User: The target is a Mur ligase C-terminal domain-containing protein from Pseudomonadota: MTFVNDSKATNVDAAARSLALFPRVRWIVGGQLKDDGISALQSSLDPVVKAYAIGAQAMEVVRDLKGVEVEVCSDMATAVRSAAKESEPGDTVLLAPAAASFDAYGSFEERGEDFVAEVRKATR

The starting binder is a nanobody: QVQLQESGGGLVQAGGSLRLSCAASGSNSSLDIVGWYRQAPGKQRELVAVINPKGTDYADSVKGRFTISRDNAKNTVYLQMDSLRPEDTAVYYCNALNLDEESSVYWGQGTQVTVSS

Folding the sequences together gives this model.
Amino acid sequence: MTFVNDSKATNVDAAARSLALFPRVRWIVGGQLKDDGISALQSSLDPVVKAYAIGAQAMEVVRDLKGVEVEVCSDMATAVRSAAKESEPGDTVLLAPAAASFDAYGSFEERGEDFVAEVRKATR
Amino acid sequence: QVQLQESGGGLVQAGGSLRLSCAASGSNSSLDIVGWYRQAPGKQRELVAVINPKGTDYADSVKGRFTISRDNAKNTVYLQMDSLRPEDTAVYYCNALNLDEESSVYWGQGTQVTVSS
Repeated sequence: MTFVNDSKATNVDAAARSLALFPRVRWIVGGQLKDDGISALQSSLDPVVKAYAIGAQAMEVVRDLKGVEVEVCSDMATAVRSAAKESEPGDTVLLAPAAASFDAYGSFEERGEDFVAEVRKATR
Repeated sequence: QVQLQESGGGLVQAGGSLRLSCAASGSNSSLDIVGWYRQAPGKQRELVAVINPKGTDYADSVKGRFTISRDNAKNTVYLQMDSLRPEDTAVYYCNALNLDEESSVYWGQGTQVTVSS
């Protein structure tokens, strides 16, 4: 399995581009959503095996994504741990939040650093 | 349309316990995802505990101390909070979602929990 940090994907367009790069994605998504939510990503879900919703608006992620399994996770640690545990050969665990990070972090860089730290823990 | 009403908050000494309840009304269908958020003064709202269709999850800060559960016959979600600490002081919000075509995210009005040292 492969881990990809795209924490800079703070909007739906950036997340859609990131999702399109991989054939089988376990998608970590969420944070401070824009007012429109993320329903625009519905047409980008073909590679998504499962989504792992994080952040203050994780329930809104579930609301906005139809036809894909979404797990609401309490934090990045849970999302990474669950995605790593459930991964199959060829899966990519992708952080592409489609959201600002300020509900839980000072910057998208801090969010990305948290992802990397949790990946190191989950892969030991 | 579902309405959520929290109860069970209050003032408690550190080390004590409280049981929060969240009663759902206005719908006959089971809620698919239910959870508790909290917001402390000057802090952002954070997810505390959640029941997904396939299991439960807890924030690391409450693991081993808090237990989320539900009683589908009473359409009620509970949060048992043990070994309470002053940092658990917050307004606690019940939150729920149905996974149908008319689904919406539902929020309660909140219940205050205050933990004194």

Where do they meet?

Advisor: The site spans a target helix carrying Met59, Glu60, Val62 and Arg63, a strand with Glu71 and Val72, and the following loop and helix with Ser74, Asp75 and Thr78. Numbering is sequential along each chain, with no antibody scheme. All structures and binding effects here are computed, not measured.

User: The starting design is the baseline. What does Gly35Lys do? This CDR1 glycine only grazes target Met59.

Advisor: Computed binding goes down sharply. No reliable pose emerges, so there are no new contacts to read. A long, charged side chain probably finds too little room beside the methionine.

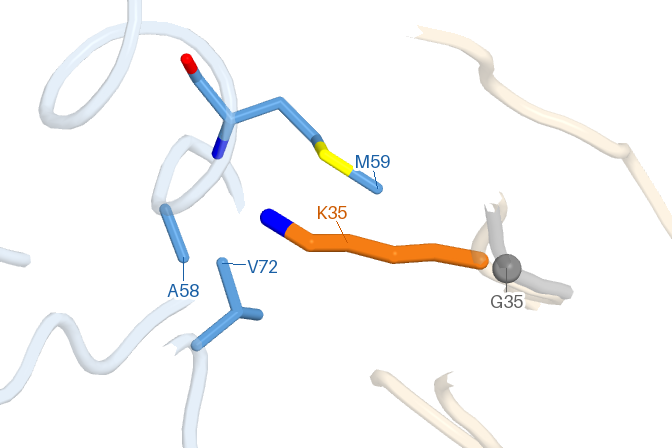
Gly35Lys laid onto the baseline pose near target Ala58, Met59 and Val72, with the old side chain gray, the new one orange and target residues blue. Dashes in these pictures mark polar contacts in a single prediction; the text goes by what most predictions agree on, which may be fewer bonds.

User: What about Gly35Tyr, an aromatic ring at the same spot by target Met59?

Advisor: It ranks far lower, again without a dependable pose. Tyrosine is uncharged, which suggests that bulk alone can cause trouble here.

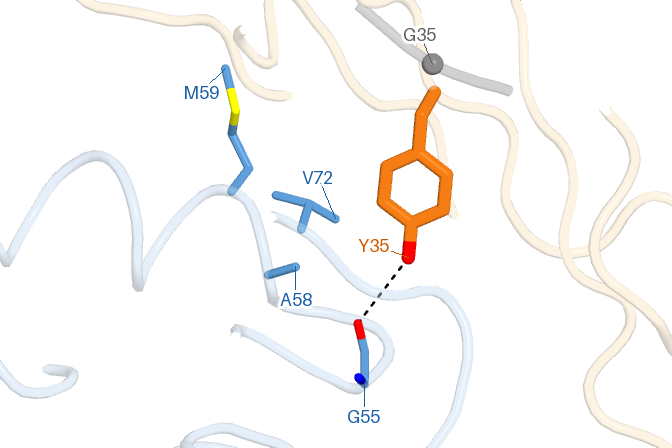
Gly35Tyr with target Gly55, Ala58, Met59 and Val72.

User: And Asp57Trp? In CDR2, Asp57 hydrogen bonds to target Ser74 and Thr78 and rests against the latter.

Advisor: This is predicted to weaken binding greatly, and the complex has no trustworthy arrangement. A large indole probably cannot reproduce the hydrogen bonds that a compact polar group makes with this loop.

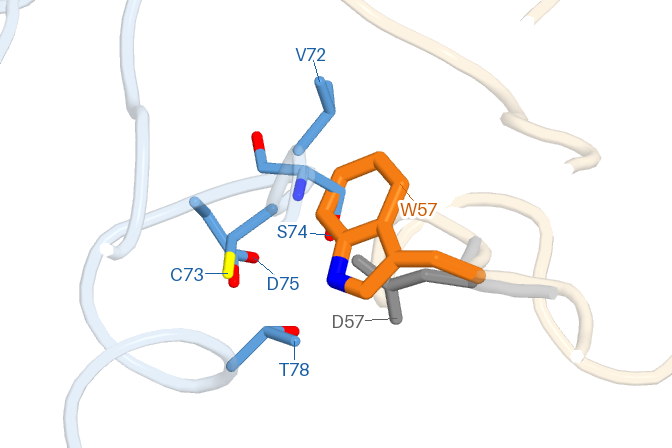
Asp57Trp laid onto the baseline pose, with target Val72, Cys73, Ser74, Asp75 and Thr78.

User: How does Gly35Asp + Asn95Thr fare? Gly35 skims target Met59, while Asn95 in CDR3 packs against it.

Advisor: Predicted binding is much reduced, and the pose is uncertain. Crowding a carboxylate against a nonpolar side chain could be costly, but the two changes cannot be judged separately.

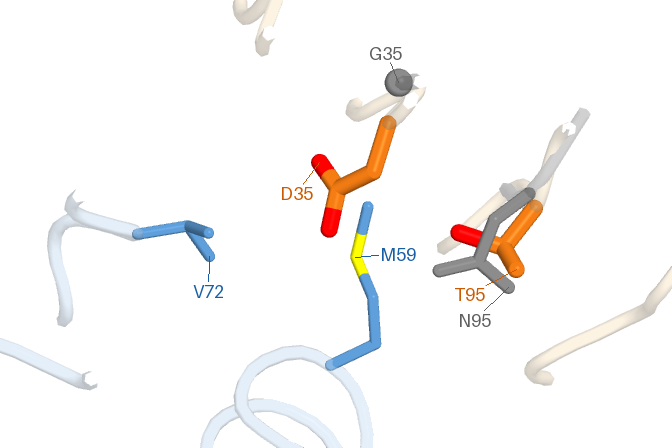
Gly35Asp + Asn95Thr laid onto the baseline pose, with target Met59 and Val72.

User: What happens with Ser103Val + Val105Glu in CDR3? Ser103 hydrogen bonds to target Lys66, and Val105 lies against target Met59, Glu60 and Arg63.

Advisor: The candidate ranks lower. Binder Val103 now leans on target Arg63, and binder Glu105 forms a salt bridge with it. However, the Lys66 bond and the packing at position 105 disappear, and binder Leu97 loses touch with that arginine. The new charge pair apparently does not repay those losses, though either change could be responsible.

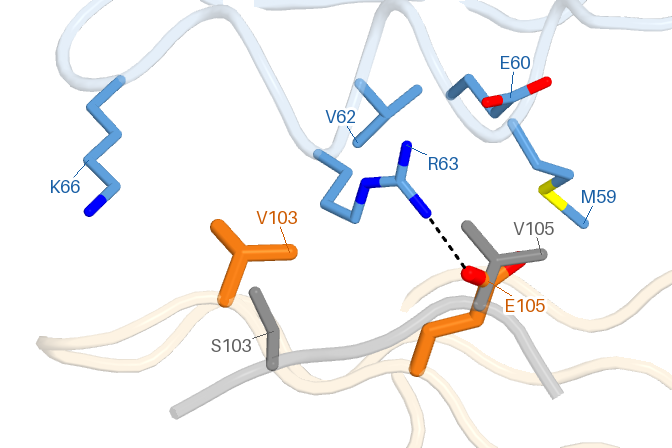
Ser103Val + Val105Glu with target Met59, Glu60, Val62, Arg63 and Lys66.

User: What about Val105Ile, at that same contact with target Met59, Glu60 and Arg63?

Advisor: Computed binding goes up, and this becomes the baseline. Isoleucine touches the same target residues. Its extra carbon probably fits more snugly against the methionine and the nonpolar stems of the charged side chains.

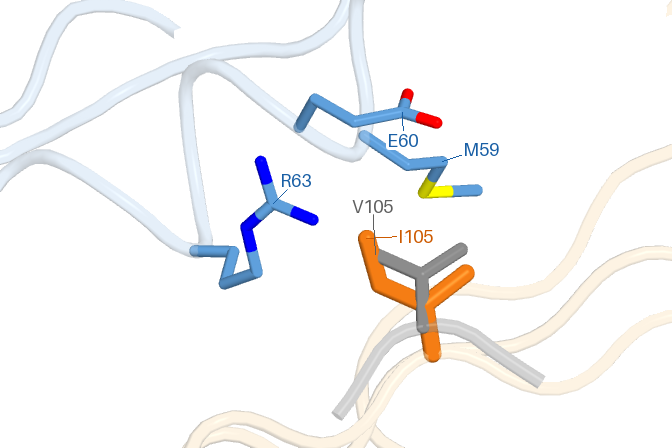
Val105Ile with target Met59, Glu60 and Arg63.

User: And Asn52Gln? This CDR2 asparagine sits against target Glu71 and Val72 and hydrogen bonds to the Val72 backbone.

Advisor: It is predicted to strengthen binding, so it joins Ile105 in the baseline. Gln52 keeps both contacts with target Val72 but no longer packs against Glu71. Meanwhile, binder Lys54 moves its salt bridge from target Glu69 to Glu71 and packs there too. The longer amide may preserve the backbone bond while letting that lysine settle more favorably.

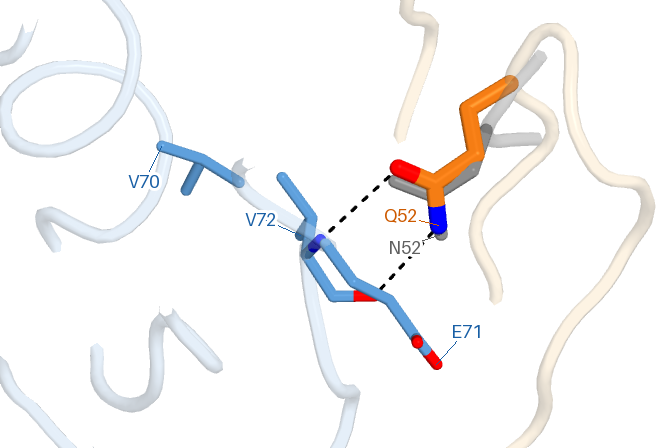
Asn52Gln with target Val70, Glu71 and Val72.

User: How about Val34Ile + Leu97Gln? Val34 in CDR1 hardly reaches target Met59, while Leu97 in CDR3 nestles against target Met59, Val62 and Arg63.

Advisor: The pair is predicted to be strongly deleterious, with no convincing pose. Putting a polar amide on a largely hydrophobic patch is a plausible cause, although Val34Ile may contribute.

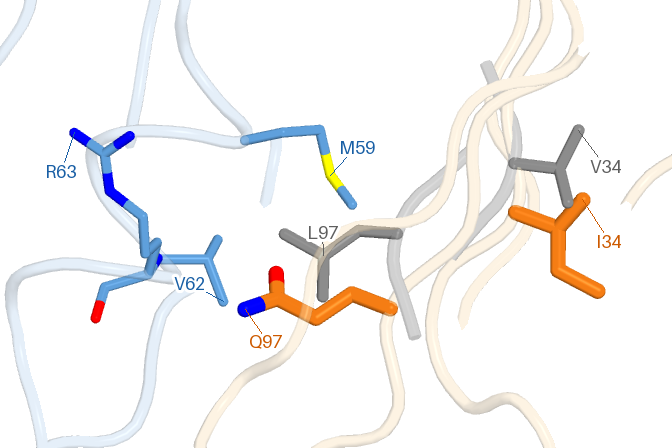
Val34Ile + Leu97Gln with target Met59, Val62 and Arg63.

User: What does Asp57Asn + Tyr58Lys do? In the current baseline, Asp57 hydrogen bonds to target Ser74 and packs against Thr78, while the backbone of Tyr58 bonds to that threonine.

Advisor: Predicted binding is improved, and both changes carry forward. Binder Asn57 retains the old contacts, adds a hydrogen bond to the target Val72 backbone, and uses its own backbone for another to Ser74. Binder Lys58 keeps the backbone bond to target Thr78, and binder Gln52 now packs against target Glu71.

An amide can donate hydrogen bonds as well as accept them, which may suit this exposed backbone. The pair also makes the binder less negative near acidic target residues, so neither change can take sole credit.

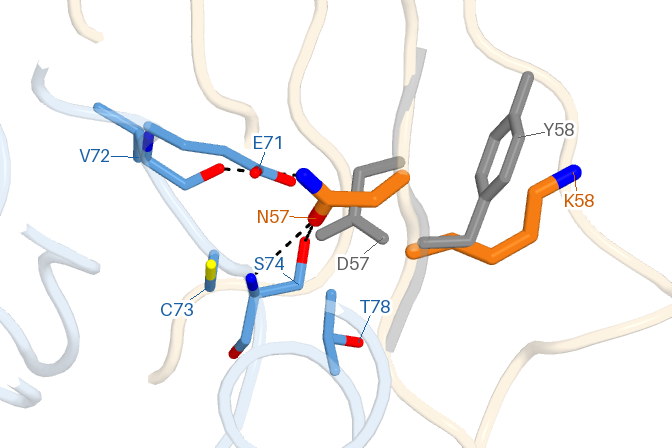
Asp57Asn + Tyr58Lys with target Glu71, Val72, Cys73, Ser74 and Thr78.

User: And Gly35Ala, where the glycine still just brushes target Met59?

Advisor: Predicted binding is essentially unchanged, so the baseline keeps glycine. Alanine makes equally faint contact, while binder Tyr37 picks up a hydrogen bond to the target Gly55 backbone. A methyl group seems to fit without offering an advantage.

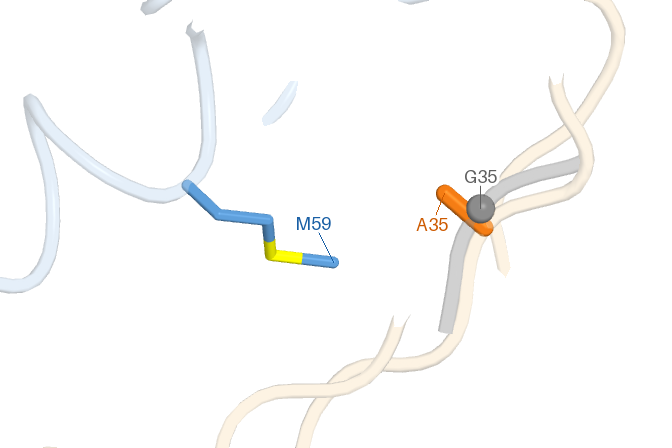
Gly35Ala with target Met59.

User: What about Leu97Asn, replacing the leucine that lies on target Met59, Val62 and Arg63?

Advisor: Computed binding goes down steeply. Asparagine scarcely reaches any of those residues. Together with the earlier candidate containing Leu97Gln, this suggests that the patch needs a sizeable nonpolar side chain to cover it.

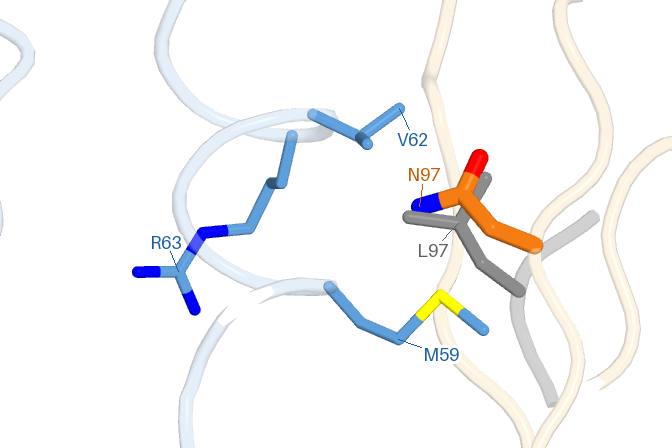
Leu97Asn with target Met59, Val62 and Arg63.

User: How does Gln52Thr + Ala96Phe do? Gln52 packs against target Glu71 and Val72 and bonds to the Val72 backbone, while Ala96 in CDR3 has only marginal contact with target Met59.

Advisor: It ranks lower than the baseline. Neither new residue holds a stable contact with the target, and binder Lys58 loses its backbone bond to target Thr78. Threonine may be too short to reach the strand, but the phenylalanine's share of the effect is unknown.

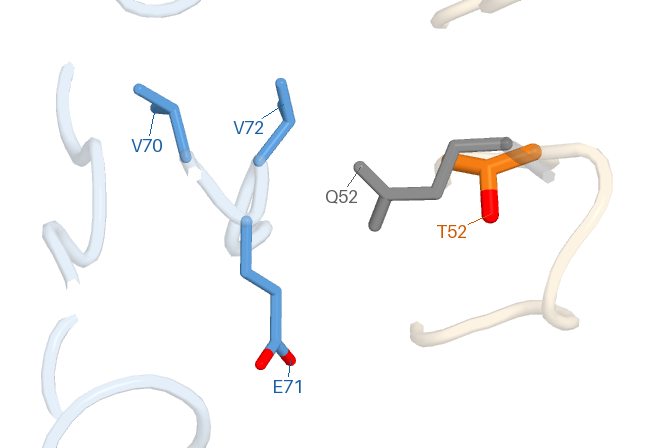
Gln52Thr with target Val70, Glu71 and Val72.

User: And Ala59Gly? This CDR2 alanine rests against target Asp75.

Advisor: The change is predicted to be highly deleterious. Glycine makes no lasting target contact. Binder Val62 gains packing against target Ser74, but binder Asn57 loses its bonds to the target Val72 and Ser74 backbones, along with the bond from its own backbone. Removing the methyl group may loosen or shift the segment that positions Asn57.

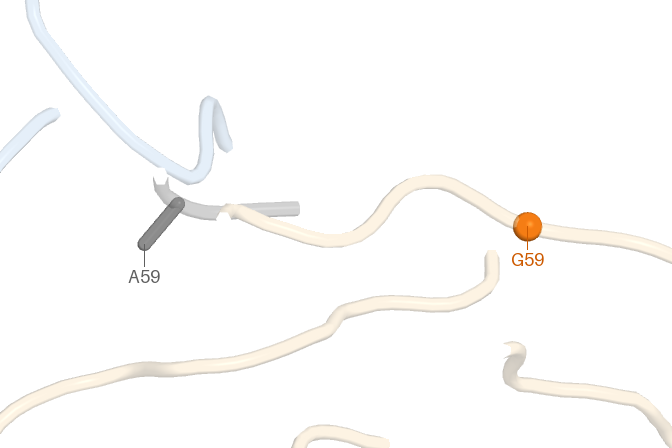
Ala59Gly, with the old binder laid onto the new pose and no target residue close enough to draw.

User: What does Gly35Leu do at the glycine's glancing contact with target Met59?

Advisor: Predicted binding is greatly reduced. Leucine does pack against target Met59 and Val72, but binder Ile33 loses its contact with that valine. Binder Asn57 also gives up hydrogen bonds to the target Val72 backbone and Ser74. The leucine probably acts as a wedge, consistent with alanine being the only replacement tolerated here.

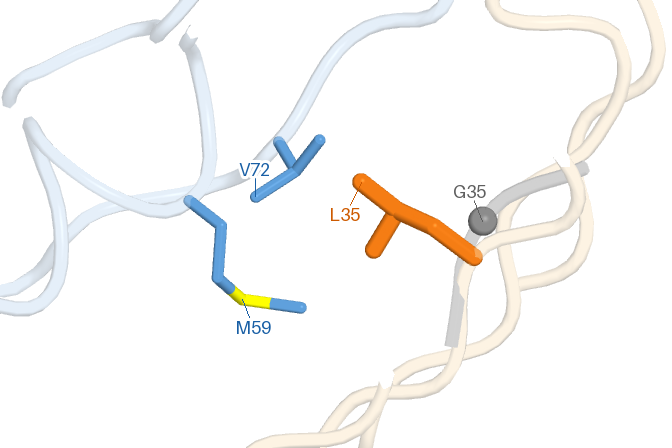
Gly35Leu with target Met59 and Val72.

User: What about Gln52Val, replacing the amide that lies along target Glu71 and Val72 and bonds to the Val72 backbone?

Advisor: It is predicted to weaken binding substantially. Valine keeps no persistent target contact, and binder Leu97 slips off target Arg63. A short, branched side chain with no hydrogen-bonding group seems poorly suited to this strand. Among the residues tried here, only asparagine and glutamine make the backbone bond.

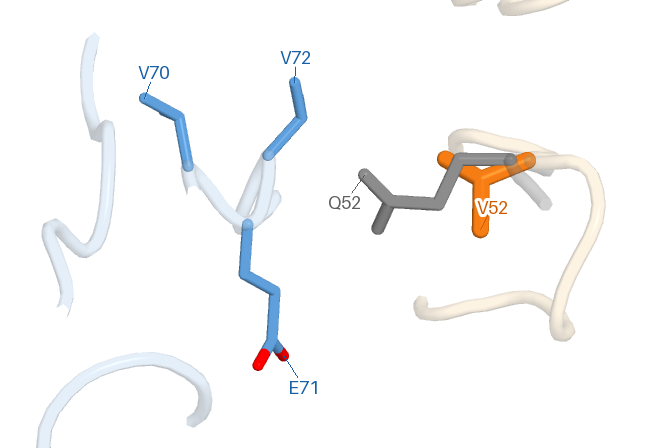
Gln52Val with target Val70, Glu71 and Val72.

User: Which design comes out best overall?

Advisor: The one carrying Asn52Gln + Asp57Asn + Tyr58Lys + Val105Ile. It ranks far higher than the start, and its interface is predicted with confidence.

Its sequence is: QVQLQESGGGLVQAGGSLRLSCAASGSNSSLDIVGWYRQAPGKQRELVAVIQPKGTNKADSVKGRFTISRDNAKNTVYLQMDSLRPEDTAVYYCNALNLDEESSIYWGQGTQVTVSS

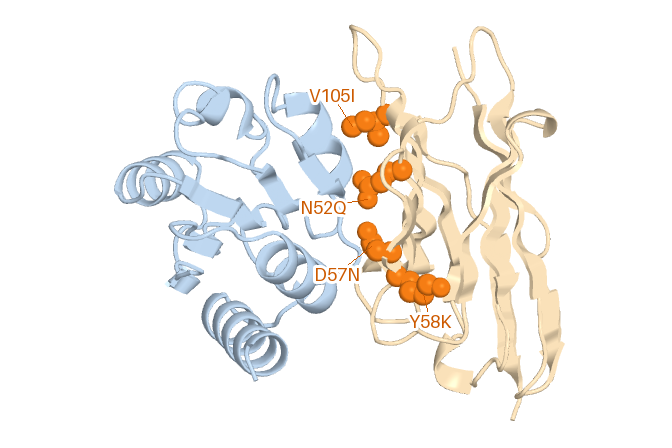
The whole final complex, with the target pale blue, the binder pale orange and the side chains that differ from the start as orange spheres.

User: So what does this target want from a binder?

Advisor: The predictions favor nonpolar cover over the target helix bearing Met59, Val62 and Arg63. Binder Ile33, Leu97 and Ile105 supply it, with isoleucine preferred to valine at 105. Binder position 35 lies beside this patch and is best kept as glycine or alanine.

Along the target stretch from Glu71 to Thr78, they favor precise hydrogen bonding, much of it to backbone. Binder Gln52 and Asn57 provide amides, the latter favored in combination with Lys58. Binder Ala59 appears to steady that arrangement, and binder Lys54 pairs with target Glu71 and Glu86.

They argue against bulk at binder positions 35 and 57, short branched residues at 52, polar residues at 97 and glycine at 59. A new salt bridge or extra packing is not expected to help when it costs the contacts already holding the interface together.